Q: The target is a TetR family transcriptional regulator from Corynebacterium: MRADVQRKRQLIVDAATRAFRTVPDASITLEGIAKDAGVGIATLYRHFPTWRDLHVACAVDLLDSLEAGFTQSLPTFDQDPERHWKELIWRMVEQGTGMLVAALAEQRSGEISPLLLSKLERAIEKFELLLRKASDHGLVDPDLTAREIAAELIVVTRPQNRTINELFPDVRNRLVEHLLEAWKRPRTARL

The starting minibinder is: MTREEDEAEMRRLYDEAVALGGKASLYVFFLMLAFEAGAADDPESRRELIEQAAAYVELERRR

A model of the two together, with the target as the first chain:
């Protein structure tokens, strides 16, 4: 792939990722994504002929980014565990597990992406390792499961009503900070 | 297969994955979310998600 073509493709993926994280699905348009990416709508269609192609590309990019971050953190995690743990959680928040669920929801008969599912498996394996390390360092109650963390992150990263986001622009980030602290405490204390 | 039957099978696979205590439970959790979010509107997509979930449960069972 030529360098300028790859750059335009990445600009589109980055713009789509921003839209999927911040705009309710019903409000997202390809024209809006193309404008935000600085490309023509025809260029967007050449790279991503369907909504599914775009969703899968964004989810693959997310999972690659998460796996790379997990892999980079593993060798030195124990030297600065709270920093590594917080950076990994904030990356998941900024990239959005909700976008992964949306990409999976766009799959249709005969169109389930084996690549997407394979990358999900790899990311999960590394996340489980890092969660165990975080628990060993007291950053997460050892009885708190990866499923519970994923569920809480999905809830807090779900695109919210526009009015809520405009009036309370920091609410998601404040909730994530509360989760990071709450995860340290025993399950019953978090009620 | 009806949607209700497929939903019951996904839940059974999830419960089995959790009971086995392995990494498969998070993977099946995401497949279950996809199943409920929209991929399940098509019977073949439901079947493919169920097959993926069953494969990971089987891998975990053998560990």
């Amino acid at each position: 792939m030529r360098a300028d073509v790859q750059r335009k493709r990445q600009l589109i993926v980055d713009a789509a990722t921003r839209a999927f994280r911040t705009v309710p699905d019903a409000s997202i348009t390809l024209e809006g994504i193309a404008k935000d990416a600085g490309v023509g709508i025809a260029t967007l269609y050449r790279h991503f002929p369907t909504w599914r192609d775009l969703h899968v590309a964004c989810a693959v990019d997310l999972l690659d980014s998460l796996e790379a971050g997990f892999t980079q953190s593993l060798p030195t995690f124990d030297q600065d565990p709270e920093r590594h743990w917080k950076e990994l959680i904030w990356r998941m928040v900024e990239q959005g597990t909700g976008m992964l669920v949306a990409a999976l929801a766009e799959q249709r008969s005969g169109e389930i992406s084996p690549l997407l599912l394979s990358k999900l498996e790899r990311a999960i394996e590394k996340f489980e390792l890092l969660l165990r390390k975080a628990s060993d360092h007291g950053l997460v109650d050892p009885d708190l499961t990866a499923r519970e963390i994923a569920a809480e992150l999905i809830v807090v990263t779900r695109p919210q009503n526009r009015t809520i986001n405009e009036l309370f622009p920091d609410v998601r980030n404040r909730l994530v900070e509360h989760l990071l602290e709450a995860w340290k405490r025993p399950r019953t204390a978090r009620l | 297969m009806t949607r209700e039957e497929d939903e019951a099978e996904m839940r059974r696979l999830y419960d089995e994955a959790v009971a086995l205590g392995g990494k498969a439970s998070l993977y099946v959790f995401f497949l279950m979310l996809a199943f409920e979010a929209g991929a399940a509107d098509d019977p073949e997509s439901r079947r493919e998600l169920i097959e993926q979930a069953a494969a990971y449960v089987e891998l975990e069972r053998r560990r």

A: All structures and binding effects here come from computation, not measurement.

Q: What do Glu44→Tyr and Tyr56→Asn do in the binder's helix 3?

A: Glu44 hydrogen-bonds to target Ser109, and Tyr56 to target Glu121. The mutant ranks about the same, so the starting design remains the current lead. Its pose is too uncertain to explain why.

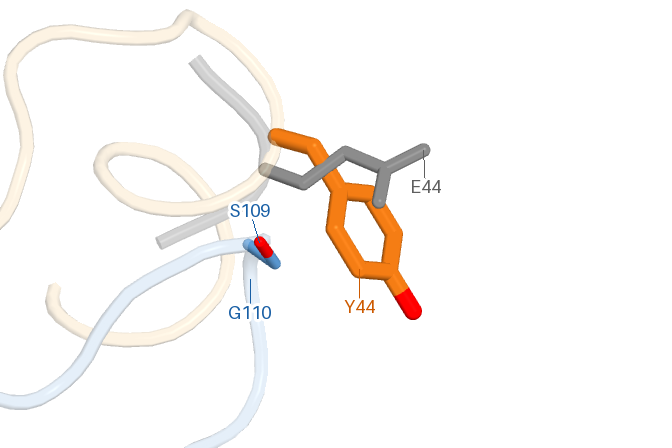
Glu44→Tyr beside target Ser109 and Gly110, with the old side chain gray, the new one orange and target residues blue. The close-ups each come from a single predicted structure, whose polar contacts are dashed; a bond that most other predictions lack is treated as absent in the text.

Q: And Val18→Gln, Ser25→Arg and Tyr56→Arg?

A: Val18 in helix 1 and Ser25 in helix 2 touch target Arg147, while Tyr56 meets target Glu121. This mutant ranks lower. It has no reliable pose, though Arg25 might repel the target's arginine.

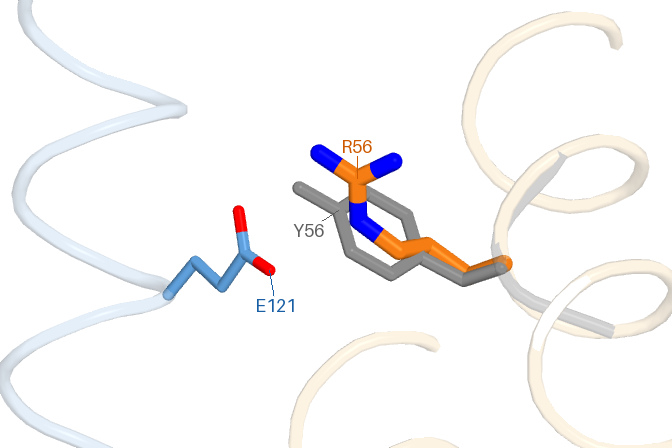
Tyr56→Arg, overlaid on the earlier pose, near target Glu121.

Q: What about Ala37→Glu with Glu48→Ile?

A: Ala37 in helix 2 grazes target Val101 and Ala105. Glu48 in helix 3 meets a target loop, hydrogen-bonding to the Gly110 backbone and resting on Ile112. The predicted gain is large, and this becomes the current lead. Glu37 packs against target Val101 and forms a salt bridge with Arg158, while Ile48 lies against the loop's Gln107, Gly110, Glu111 and Ile112. Both charge pairing and broader packing may contribute.

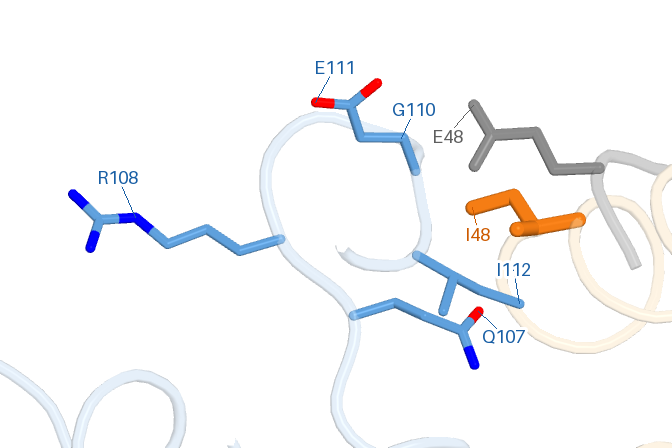
Glu48→Ile among target Gln107, Gly110, Glu111 and Ile112.

Q: How do Leu49→His and Gln52→Trp fare in helix 3?

A: Leu49 brushes target Leu104, Gln107 and Ile112, and Gln52 rests on target Ile112 and Leu117. The pair is predicted to impair binding. His49 hydrogen-bonds to the target's Leu104 backbone and Trp52 reaches more surface, but binder Ile48 and Phe30 lose some packing. The new rings may disturb their neighbors' fit.

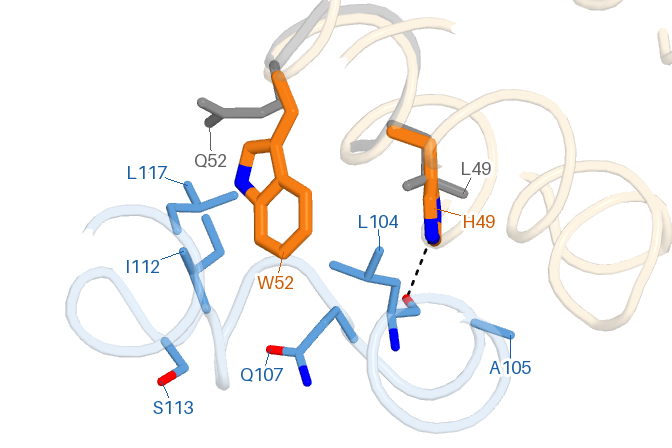
Leu49→His and Gln52→Trp near target Leu104, Gln107, Ile112 and Leu117.

Q: What happens with Tyr14→Arg, Leu26→Glu and Phe29→Val?

A: Tyr14 in helix 1 hydrogen-bonds to target Arg147. From helix 2, Leu26 and Phe29 flank that arginine and also touch target Ile124 and Ala151, respectively. Predicted affinity is far lower. No dependable pose emerges, but adding charges and shrinking a side chain plausibly spoils this largely nonpolar packing.

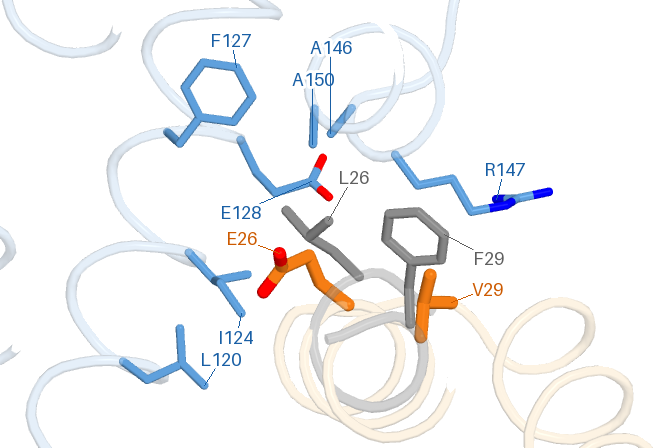
Leu26→Glu and Phe29→Val, overlaid on the earlier pose, near target Ile124, Ala146 and Arg147.

Q: And Leu49→Phe with Tyr56→Arg?

A: Leu49 only skims the target, while Tyr56 hydrogen-bonds to its Glu121. These substitutions are predicted to stabilize the complex, and both enter the current lead. Phe49 packs against target Leu104, Ala105, Arg108 and Ile112, and Arg56 forms a salt bridge with Glu121. The ring probably fills space that leucine leaves open, though its effect is not isolated.

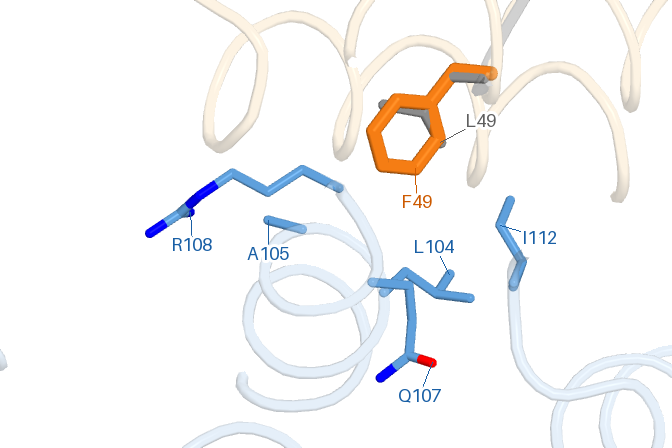
Leu49→Phe among target Leu104, Ala105, Arg108 and Ile112.

Q: What do Tyr27→Leu and Ala34→Met do in helix 2?

A: Tyr27 lies against target Glu121 and Ile124, and Ala34 against target Leu104 and Ala105. The predicted loss is large. Leu27 keeps tyrosine's partners and adds target Leu120, while Met34 touches only Leu104, which binder Phe49 no longer reaches. Methionine may crowd this spot, or the aromatic ring at 27 may be missed.

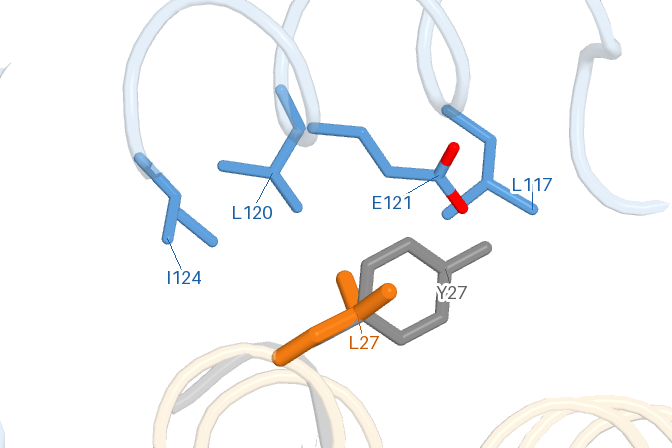
Tyr27→Leu beside target Leu117, Leu120, Glu121 and Ile124.

Q: How about Ser45→Ala, Arg56→Tyr and Leu59→Lys, all in helix 3?

A: Ser45 hydrogen-bonds to the backbone of target Arg108, Arg56 pairs with target Glu121, and Leu59 has no lasting contact. The mutant ranks far higher and becomes the current lead. Ala45 still rests on Arg108, Tyr56 regains its hydrogen bond, and binder Lys59 and Lys23 both form salt bridges with Glu121. Surrounding that carboxylate with complementary partners may explain the gain.

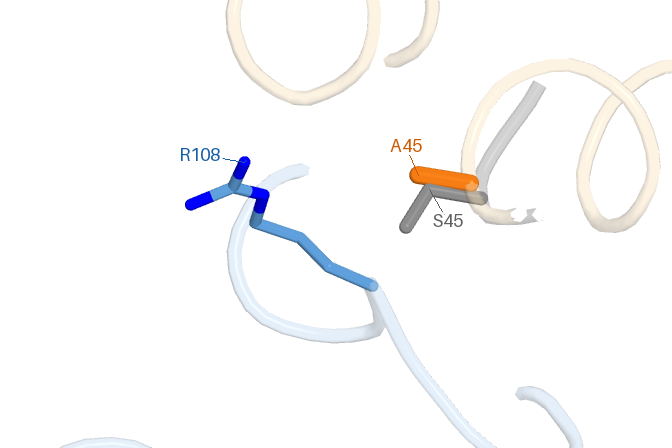
Ser45→Ala beside target Arg108.

Q: What about Ile48→Leu and Phe49→Val?

A: Ile48 touches target Ser109 and Ile112, and Phe49 touches target Leu104 and Ile112. The pair is predicted to destabilize the complex. Leu48 meets only target Gly110, and Val49 hardly reaches the target. Both remain nonpolar, which suggests that size and shape matter here.

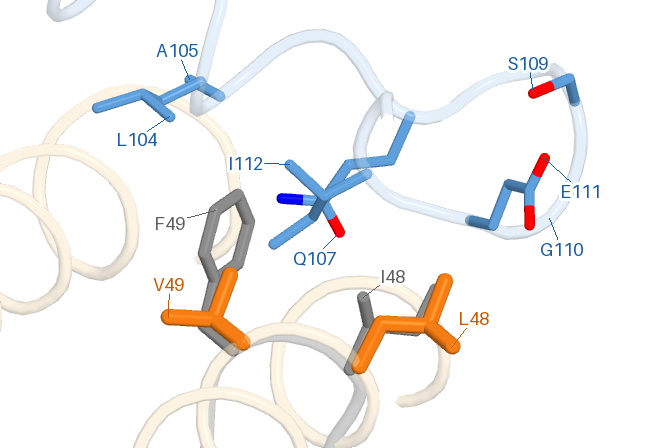
Ile48→Leu and Phe49→Val near target Leu104, Ser109, Gly110 and Ile112.

Q: And Leu26→Ala with Glu60→Leu?

A: Leu26 sits among target Ile124, Ala146 and Arg147, while Glu60 in helix 3 lies near the like-charged target Glu121. Predicted affinity is lower. Ala26 keeps only Ile124, and Leu60 makes no persistent contact. The lost packing probably outweighs any relief from repulsion.

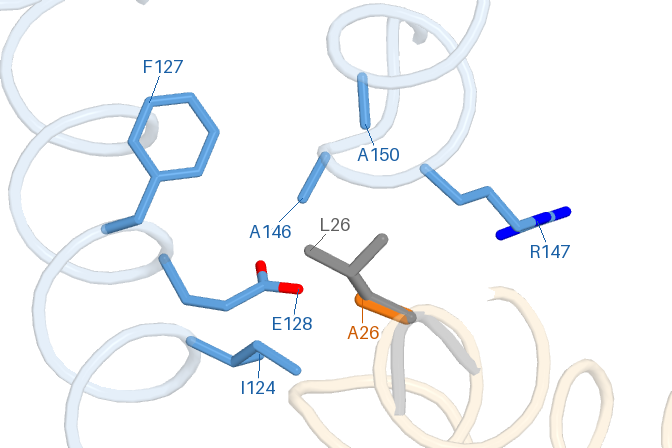
Leu26→Ala among target Ile124, Ala146 and Arg147.

Q: What comes of Glu9→Arg and Ile48→Glu?

A: Glu9 in helix 1 has no regular target partner, and Ile48 contacts target Ser109 and Ile112. The result is a predicted loss. Arg9 also finds no partner, and Glu48 retains only Ile112. This suggests that the loop suits isoleucine better than a carboxylate, although Arg9 could act indirectly.

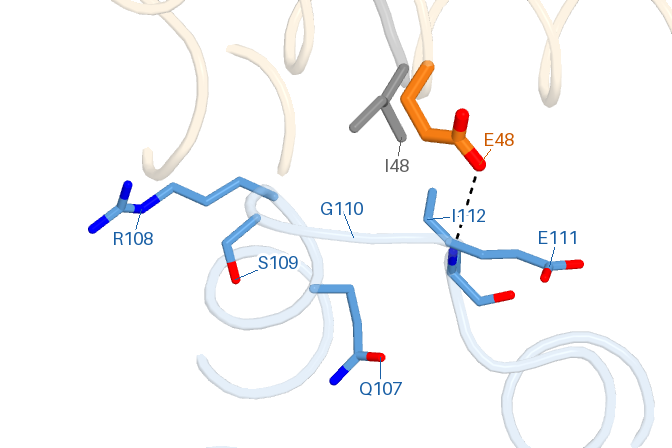
Ile48→Glu beside target Ser109, Glu111 and Ile112.

Q: How do Asp42→Ala and Tyr56→Ile compare with the current lead?

A: Asp42, in a binder loop, grazes target Arg108, and Tyr56 hydrogen-bonds to target Glu121. The mutant ranks lower. Neither new residue keeps hold of the target. Losing the tyrosine's bond may matter in this design, though the earlier mutant carrying Asn56 holds its rank without tyrosine.

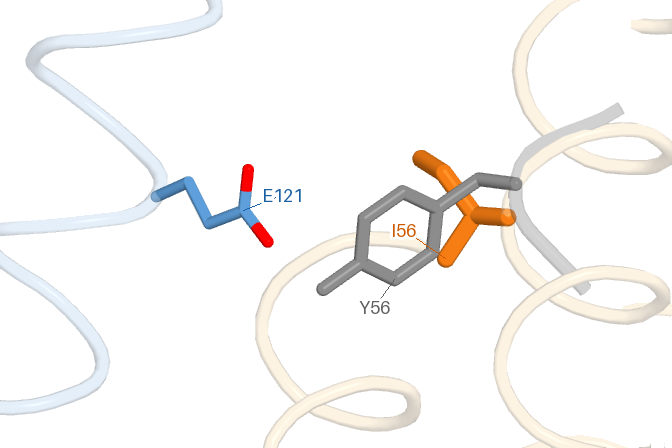
Tyr56→Ile near target Glu121.

Q: What about Tyr27→Val and Phe30→Arg?

A: Tyr27 covers target Glu121 and Ile124, and Phe30, a turn along helix 2, meets target Leu100, Val101 and Leu120. The substitutions are predicted to impair binding severely. The pose is uncertain, but a charge would probably sit poorly on that hydrophobic patch, and valine offers less surface than tyrosine.

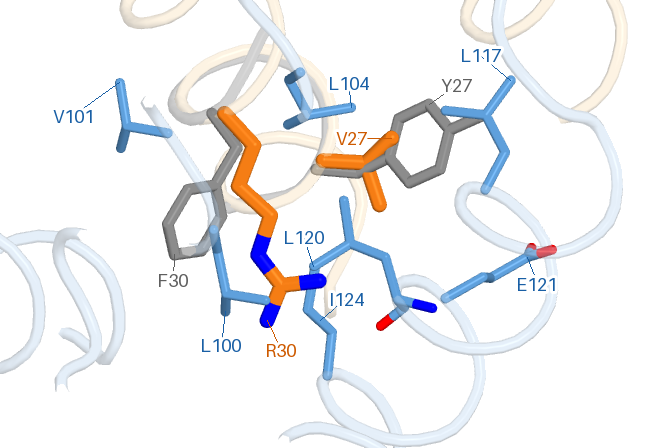
Tyr27→Val and Phe30→Arg, overlaid on the earlier pose, near target Leu100, Val101, Leu120 and Ile124.

Q: And Tyr27→His with Glu37→Val?

A: Tyr27 rests on target Glu121 and Ile124, while Glu37 now touches target Ala105, near the like-charged Asp25. This mutant ranks far lower. His27 hydrogen-bonds to Glu121 and Val37 meets target Val101, Leu104 and Ala105, but the binder shifts, and its Tyr14 and Val18 lose their packing against target Arg147. The shift may cost more than the new contacts return.

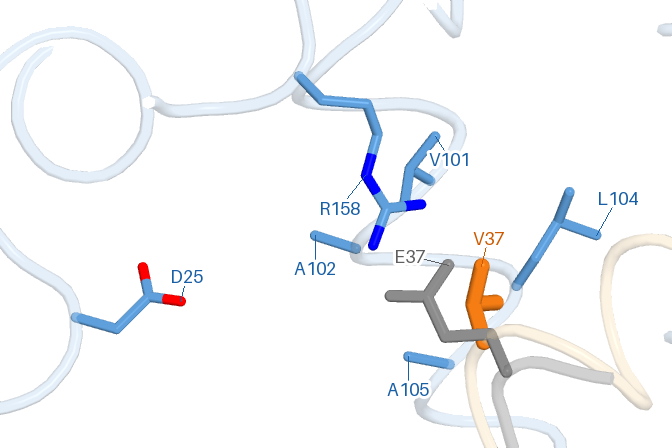
Glu37→Val near target Asp25, Val101, Leu104 and Ala105.

Q: What do Gly22→His, Glu37→Trp and Ala45→Gln do?

A: Gly22, in a binder loop, skims target Glu128, while Glu37 and Ala45 touch target Ala105 and Arg108, respectively. The substitutions are predicted to destabilize the complex greatly. His22 makes only glancing contacts, Trp37 lies on target Val101 and Ala105, and Gln45 hydrogen-bonds to the target backbone. Binder Tyr56 loses its hydrogen bond, but the contacts do not readily explain so large a drop.

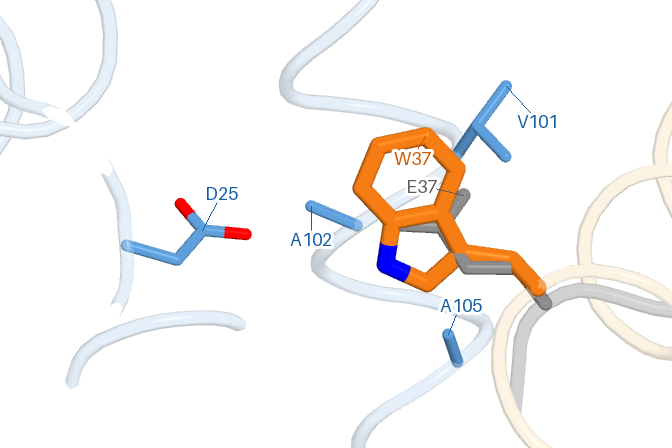
Glu37→Trp near target Asp25, Val101 and Ala105.

Q: Which design ranks highest overall?

A: The one carrying Ala37→Glu, Ser45→Ala, Glu48→Ile, Leu49→Phe and Leu59→Lys, which ranks far above the start and has a confidently predicted interface: MTREEDEAEMRRLYDEAVALGGKASLYVFFLMLAFEEGAADDPEARRIFIEQAAAYVEKERRR

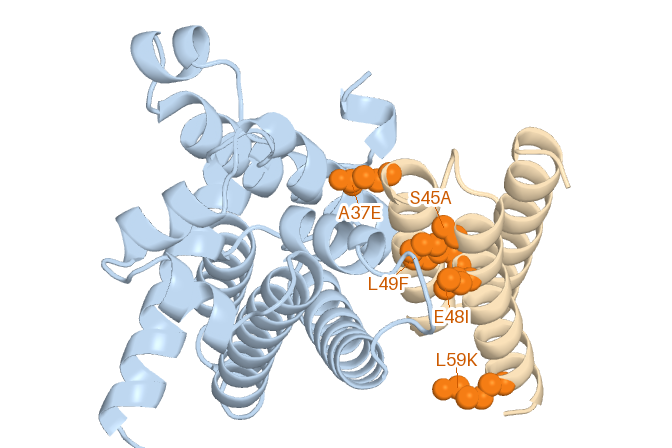
The final complex, with the target pale blue, the binder pale orange and side chains that differ from the start as orange spheres.

Q: What does this target want from a binder?

A: The predictions favor a largely nonpolar face on binder helix 2, with Leu26, Tyr27, Phe29, Phe30, Leu33 and a small Ala34 against the target's helices, and binder Tyr14 and Val18 against target Arg147. In helix 3, they favor a small Ala45 by target Arg108, and a branched Ile48 and aromatic Phe49 around target Ile112. Target Glu121 suits hydrogen-bond donors and positive charges, supplied by binder Tyr56, Lys23 and Lys59.

They disfavor charges at binder positions 26, 30 and 48, smaller side chains at 26, 27 and 49, and extra bulk at 34 and 52. Mutants that replace Glu37 or Glu60 with nonpolar residues also rank lower, despite removing a like-charge pairing. Because the substitutions come in groups, each single-position preference remains an inference.